# Editing a minibinder against RsfS

The binder covers a surface of the bacterial ribosomal silencing factor RsfS where strands meet a helical stretch, forming a patch of aromatic and leucine side chains with charged residues around it. All structures and binding outcomes here are computational predictions from a model, not measured results.

Target sequence: MCTALRASSDKKALDIVVLDLREVATFTDYFMITSGTNQRQVQAIADEVVEQLKKEGTRAARVEGYKTAEWILVDYGDFVVHVFEEKARRFYDLERLWRDAARVPLPTDLADESESSLRRRQS

Starting binder, 85 residues: SEEELSEEEVERIVEEMVRMVKEKMPELSEEEIEEFREVLEAMGKNPDLHHVLLKMYEEIEEGEPRSAYRKIVYAYPIALGLKRR

At the start, binder helix 3 lies against target F91, Y92, R96 and L97, while helix 4 crosses target W71, L73, L94 and W98. Each candidate is made from the running best. Residues belong to the binder unless marked as the target's.

## K71V + I78F

In helix 4, K71 rests on target W71 and hydrogen-bonds to its backbone, while I78 touches target L97 and W98. By the model, this candidate is far less likely to bind than the start. V71 keeps the packing without the hydrogen bond, and F78 lies against target F27 and D75 instead. Either change could be responsible.

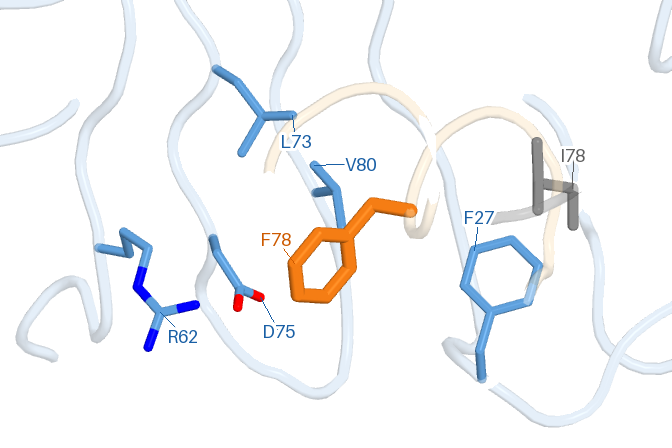
I78F near target F27 and D75, with the old binder laid onto the new pose, the old side chain gray, the new one orange and target residues blue. Only one of the repeated predictions is pictured each time, with dashes for its possible hydrogen bonds; the discussion ignores those that don't recur across predictions.

## L49E + K55L + R70K + A75V

In helix 3, L49 touches target L97, and K55 target F91 and Y92. In helix 4, R70 meets target R62 and E64, and A75 sits against target W71 and L94. Binding becomes far less likely in the model. No reliable pose emerges, so contacts cannot explain the drop.

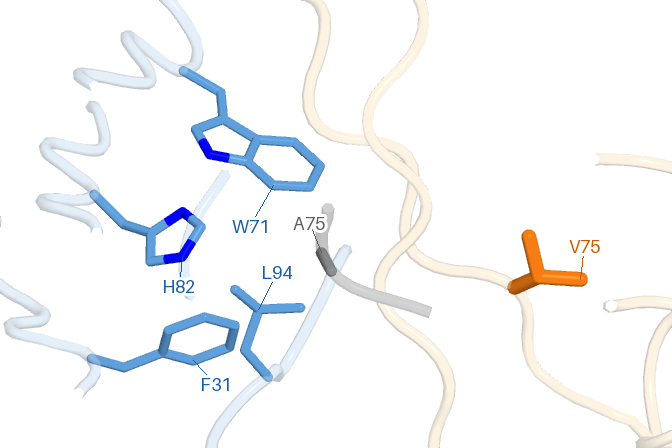
A75V laid onto the earlier pose, among target F31, W71, H82 and L94.

## K55R + I78A + A79V + G81K

K55 lies against target F91 and Y92, and I78 against target L97 and W98. A79 and G81 make no lasting contact. The model finds this candidate more likely to bind, and it becomes the running best.

R55 keeps the aromatic contacts and adds a salt bridge to target E70. A78 retains its partners, V79 grazes target L97, and K81 stays free. Elsewhere, Y76 gains a hydrogen bond to the backbone of target Y92, and L49 leaves target L97. Arginine plausibly suits a site with both rings and an acid, though no edit is isolated.

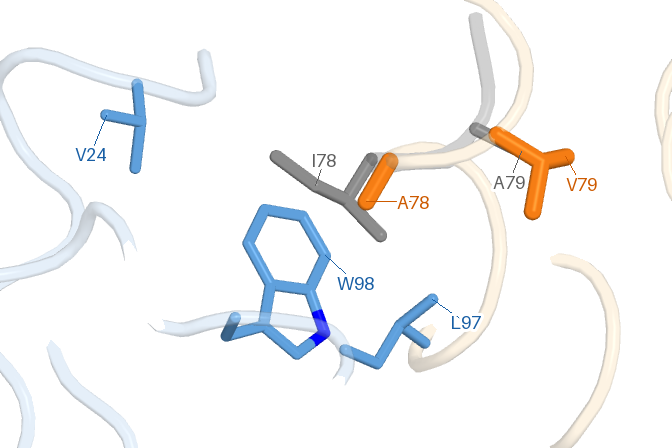
I78A + A79V beside target V24, L97 and W98.

## R55K + E59D

R55 pairs with target E70 and touches target F91 and Y92, while E59 puts a like charge near the same glutamate. The result is less likely to bind, by the model. K55 keeps the salt bridge but loses target Y92, and D59 has no steady partner. The lost packing may outweigh any relief from repulsion.

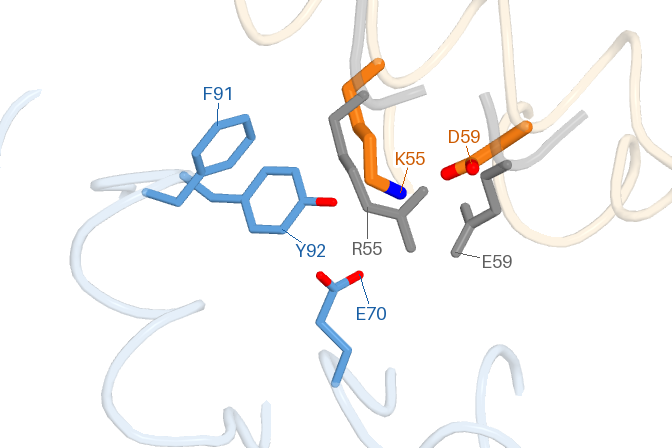
R55K + E59D near target E70, F91 and Y92.

## L54V + Y74V

L54 in helix 3 has no steady target contact. Y74 in helix 4 lies on target L73 and D75 and hydrogen-bonds to target R62 and D75. Binding is more likely by the model, so both edits join the running best.

V74 nestles against target F31, L73 and V80, while V54 stays off the interface and R70 loses a salt bridge to target E64. A compact nonpolar side chain may fit these hydrophobic strand residues better than tyrosine, although L54V could contribute indirectly.

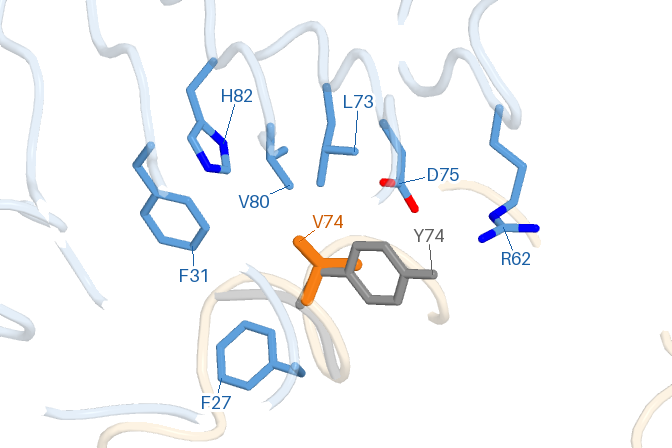
Y74V among target F31, R62, L73, D75 and V80.

## R55D + E59N + V74R + R84I

R55 pairs with target E70, E59 grazes target Y92, V74 covers target F31, L73 and V80, and R84 has no steady partner. This candidate is much less likely to bind, according to the model, which cannot place it reliably. An acid facing target E70 and a charge on the hydrophobic strand patch are both plausible causes.

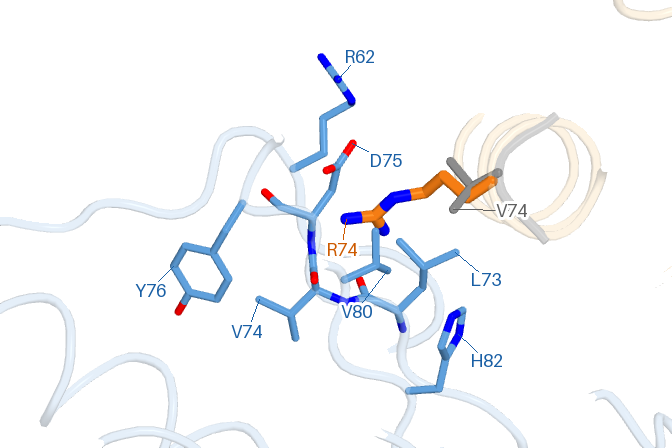
V74R laid onto the earlier pose, near target R62, L73, D75 and V80.

## R55G + A78L

R55 spans target E70, F91 and Y92, and A78 touches target L97 and W98. The edits leave the binder far less likely to bind in the model. The pose shifts, and neither new residue holds a contact. Glycine removes the salt bridge and may also loosen helix 3, but its effect cannot be separated from leucine's.

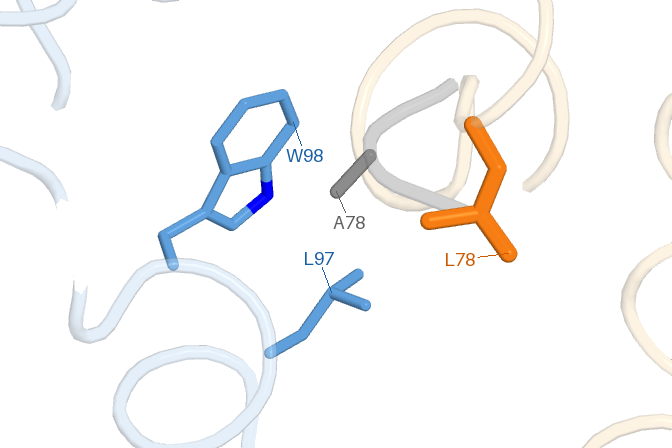
A78L with target L97 and W98.

## E34K + M56L + S67F + K81A

E34 in helix 2 is off the interface. M56 touches target Y92, S67 brushes target E64 and G65, and K81 now rests on target V24. By the model, binding is far less likely.

F67 spreads over target E64, G65, W71 and L73, while L56 and A81 only graze their partners. Despite new hydrogen bonds to target Y92, R55 leaves that ring, K71 loses its bond to the backbone of target W71, and V74 leaves target F31. The added contacts may come at the expense of more useful ones.

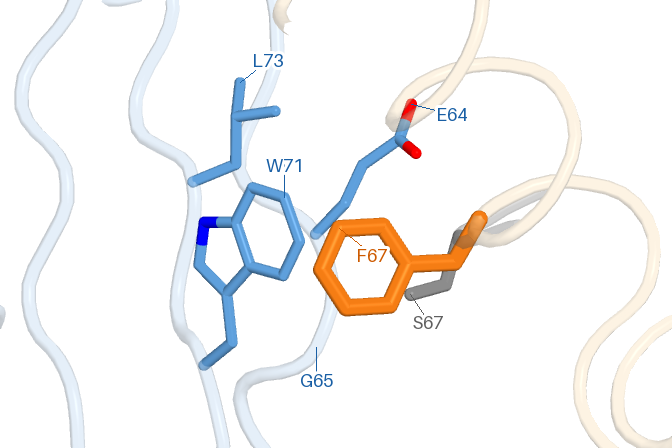
S67F beside target E64, G65, W71 and L73.

## R55W + V74A + Y76Q + R84L

R55 pairs with target E70, V74 covers the strand patch, and R84 is free. Y76 touches target W71, L94 and L97 and bonds to the backbone of target Y92. The model judges this candidate far less likely to bind and gives no dependable pose. Losing the salt bridge along with nonpolar surface at 74 and 76 is a possible reason.

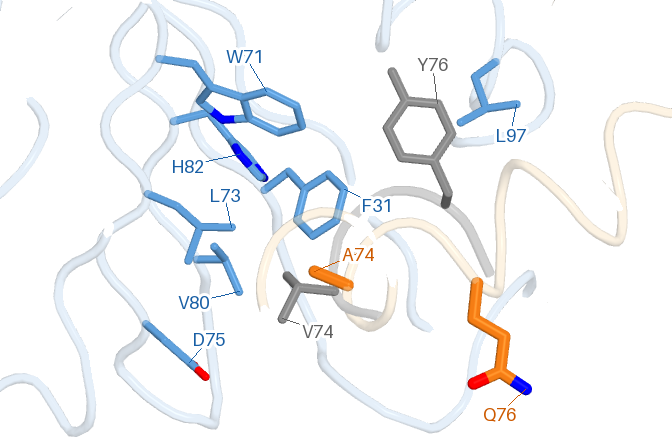
V74A + Y76Q laid onto the earlier pose, near target F31, W71, L73, V80 and L97.

## R66Q + A75W

R66 brushes target E64. A75 sits against target W71 and L94, with a backbone hydrogen bond to target W98. Modelled binding becomes much less likely. W75 adds target L97 but lacks the hydrogen bond, and the pose moves, breaking packing with target F31, R62 and Y92. The large ring probably wedges the surfaces apart.

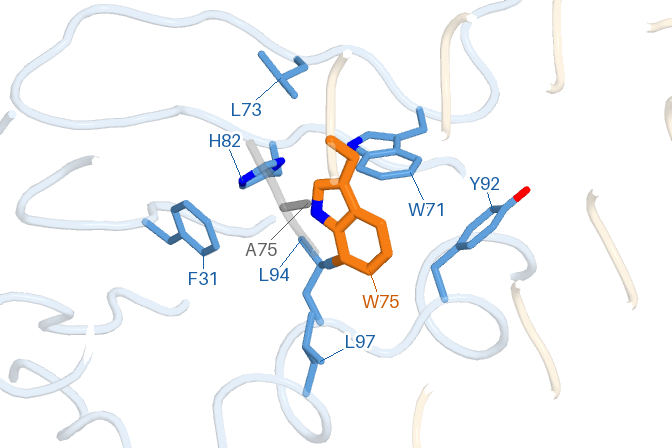
A75W among target F31, W71, L94 and L97.

## A75M + K81L

A75 contacts target W71, L94 and W98, and K81 lies on target V24. This pair is far less likely to bind, by the model. Both new residues keep those contacts, but Y76 loses target W71 and its hydrogen bond to target Y92. Even a flexible side chain at 75 may crowd its neighbour.

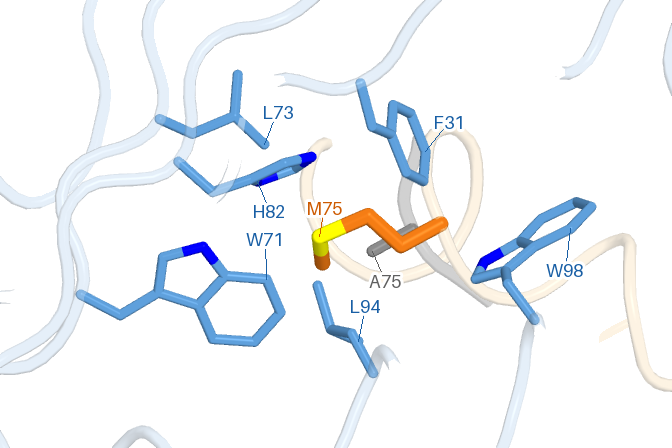
A75M with target W71, L94 and W98.

## V52T + R55L + R66K + P77I

V52 and R55 both touch target Y92, and R55 also pairs with target E70. R66 grazes target E64, and P77 meets target F27. The model makes binding far less likely, with no trustworthy pose to inspect. Leucine cannot form the salt bridge, which may be part of the cost.

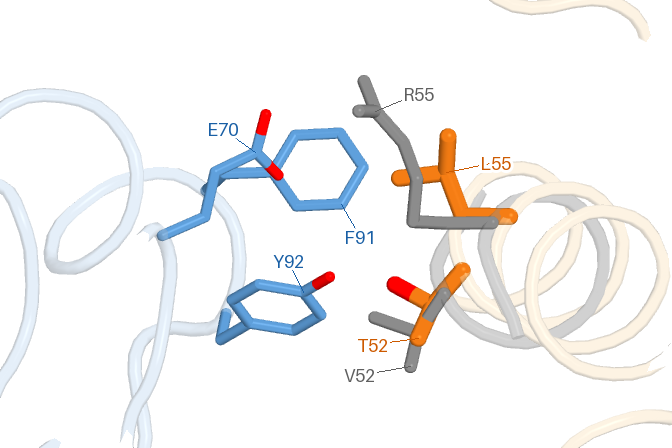
V52T + R55L laid onto the earlier pose, beside target E70, F91 and Y92.

## S67R + L82F

S67 lightly contacts target E64 and G65, and L82 has no steady partner. The candidate is less likely to bind in the model. R67 rests on target G65 and hydrogen-bonds to target T68, while F82 remains free. V74 loses target F31, which may cost more than the new bond returns.

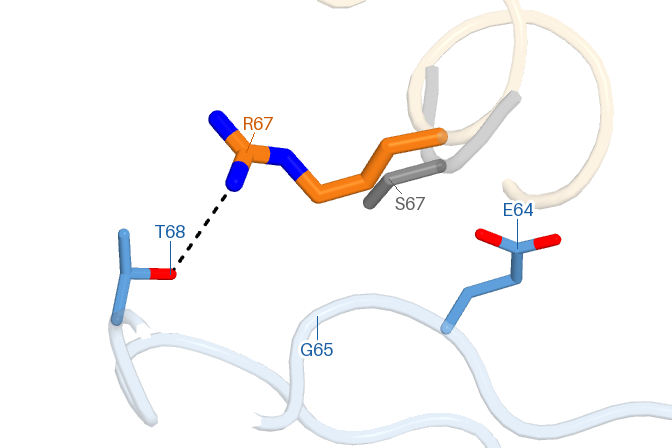
S67R near target E64, G65 and T68.

## S67F + V79A

Both old contacts are light: S67 with target E64 and G65, and V79 with target L97. By the model, the edited binder is far less likely to bind. A79 still grazes target L97. F67 covers target E64, G65 and W71, and K71 again loses its hydrogen bond to the target backbone, suggesting that phenylalanine here interferes with it.

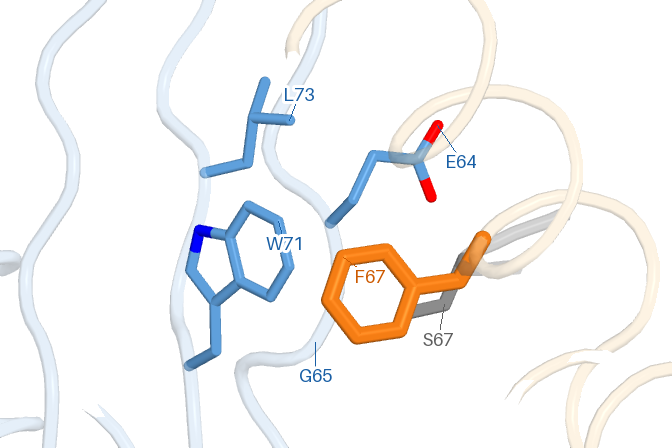
S67F with target E64, G65, W71 and L73.

## R66N + A75Y + A78W + R84Q

A75 faces target W71 and L94, and A78 target L97 and W98. R66 skims target E64, and R84 is free. Binding is much less likely, the model predicts. W78 reaches target A25, T26, F27 and W98, but Y75 lacks the backbone hydrogen bond to target W98, and V74 leaves target F31 and V80. The added bulk probably unseats helix 4.

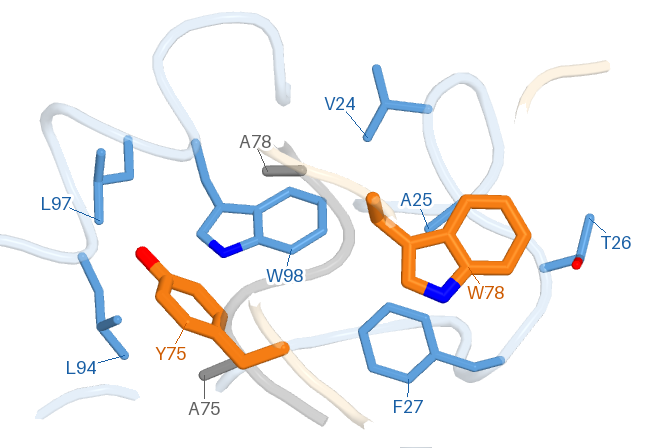
A75Y + A78W near target A25, T26, F27, L94 and W98.

## R70W + A75F + Y76F + L82M

R70 touches target E64, L73 and the like-charged R62. A75 and Y76 share target W71 and L94, and L82 is free. The model rates this combination far less likely to bind.

W70 removes the charge repulsion, and F75 extends to target F31 and H82. However, the hydrogen bonds from 75 and 76 disappear, V74 leaves target L73, and A78 leaves target L97. Crowding at 75 again fits the result.

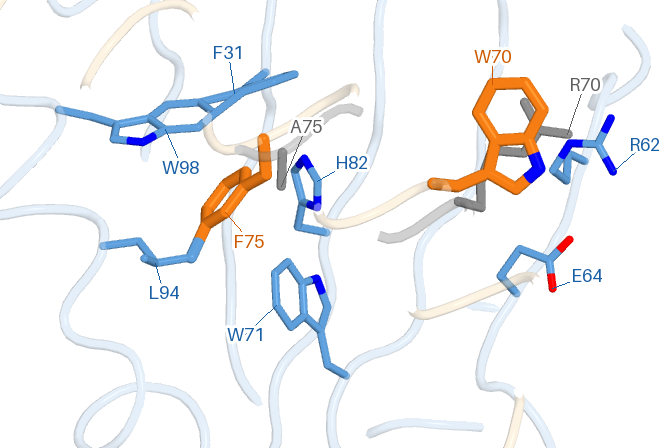
R70W + A75F among target F31, R62, E64, W71, H82 and L94.

## S67H + A78Y

S67 brushes target E64 and G65, and A78 rests on target L97 and W98. This candidate comes out of the model far less likely to bind. H67 lies against target E64, and Y78 adds target V24 and a hydrogen bond to target D100. These contacts, mostly gains, do not explain the outcome.

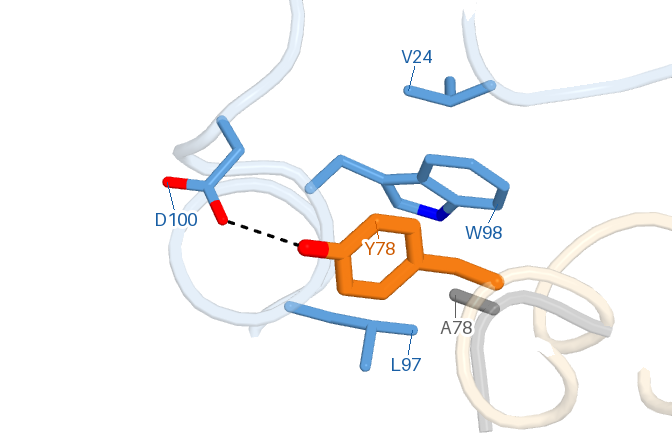
A78Y beside target V24, L97, W98 and D100.

## P77L + A78E

Within helix 4, P77 touches target F27, and A78 target L97 and W98. By the model, the candidate is more likely to bind, and both edits are kept.

L77 has no steady contact. E78 lies against target T26 and F27 and hydrogen-bonds to the threonine's side chain and backbone. S67 gains hydrogen bonds to target E64 and G65, while Y76 loses target W71, Y92 and L94. A carboxylate suits the loop's hydrogen-bond donors, and replacing proline may regularize the helix, so either edit could account for the gain.

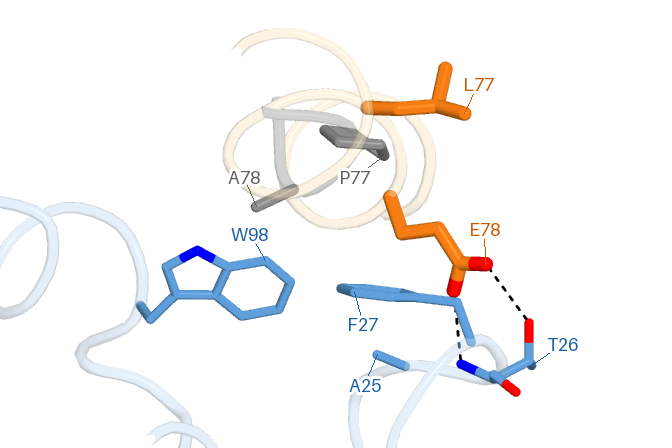
P77L + A78E near target A25, T26, F27 and W98, with the old binder laid onto the new pose.

## L54V + K55R + Y74V + P77L + I78E + A79V + G81K

These accumulated edits give the overall best design, which has a confidently predicted interface and is far more likely to bind than the start, by the model.

Final sequence: SEEELSEEEVERIVEEMVRMVKEKMPELSEEEIEEFREVLEAMGKNPDLHHVLVRMYEEIEEGEPRSAYRKIVVAYLEVLKLKRR

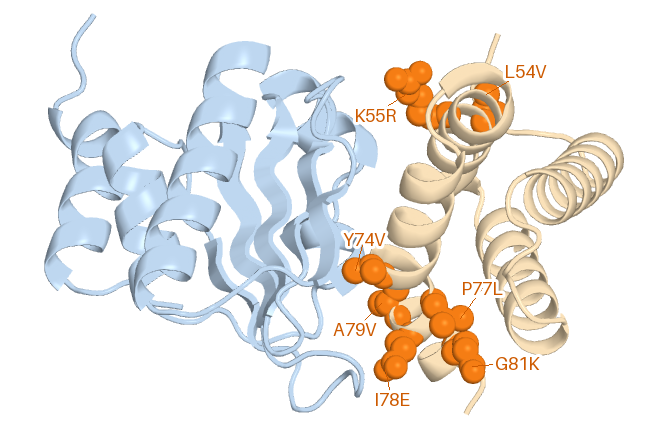
The final complex, with the target pale blue, the binder pale orange and side chains that differ from the start as orange spheres.

## What RsfS wants from a binder

Every candidate combines edits, so preferences at single positions are inferences. On helix 3, the predictions favor arginine at 55, pairing with target E70 while lying against target F91 and Y92. H51, V52 and M56 share those rings, and D48 pairs with target R96.

On helix 4, they favor a close fit: valine at 74 on target F31, L73 and V80, alanine at 75 against target W71 and L94, and valine at 79 on target L97 and W98. Polar side chains flank this core, with serine at 67 bonding to target E64 and G65, lysine at 71 to the backbone of target W71, and glutamate at 78, alongside leucine at 77, to target T26.

The predictions disfavor anything tried that is larger than alanine at 75, bulky residues at 67, aromatics at 78 and replacements for R55. Large side chains often add contacts of their own here while disrupting those of other interface residues.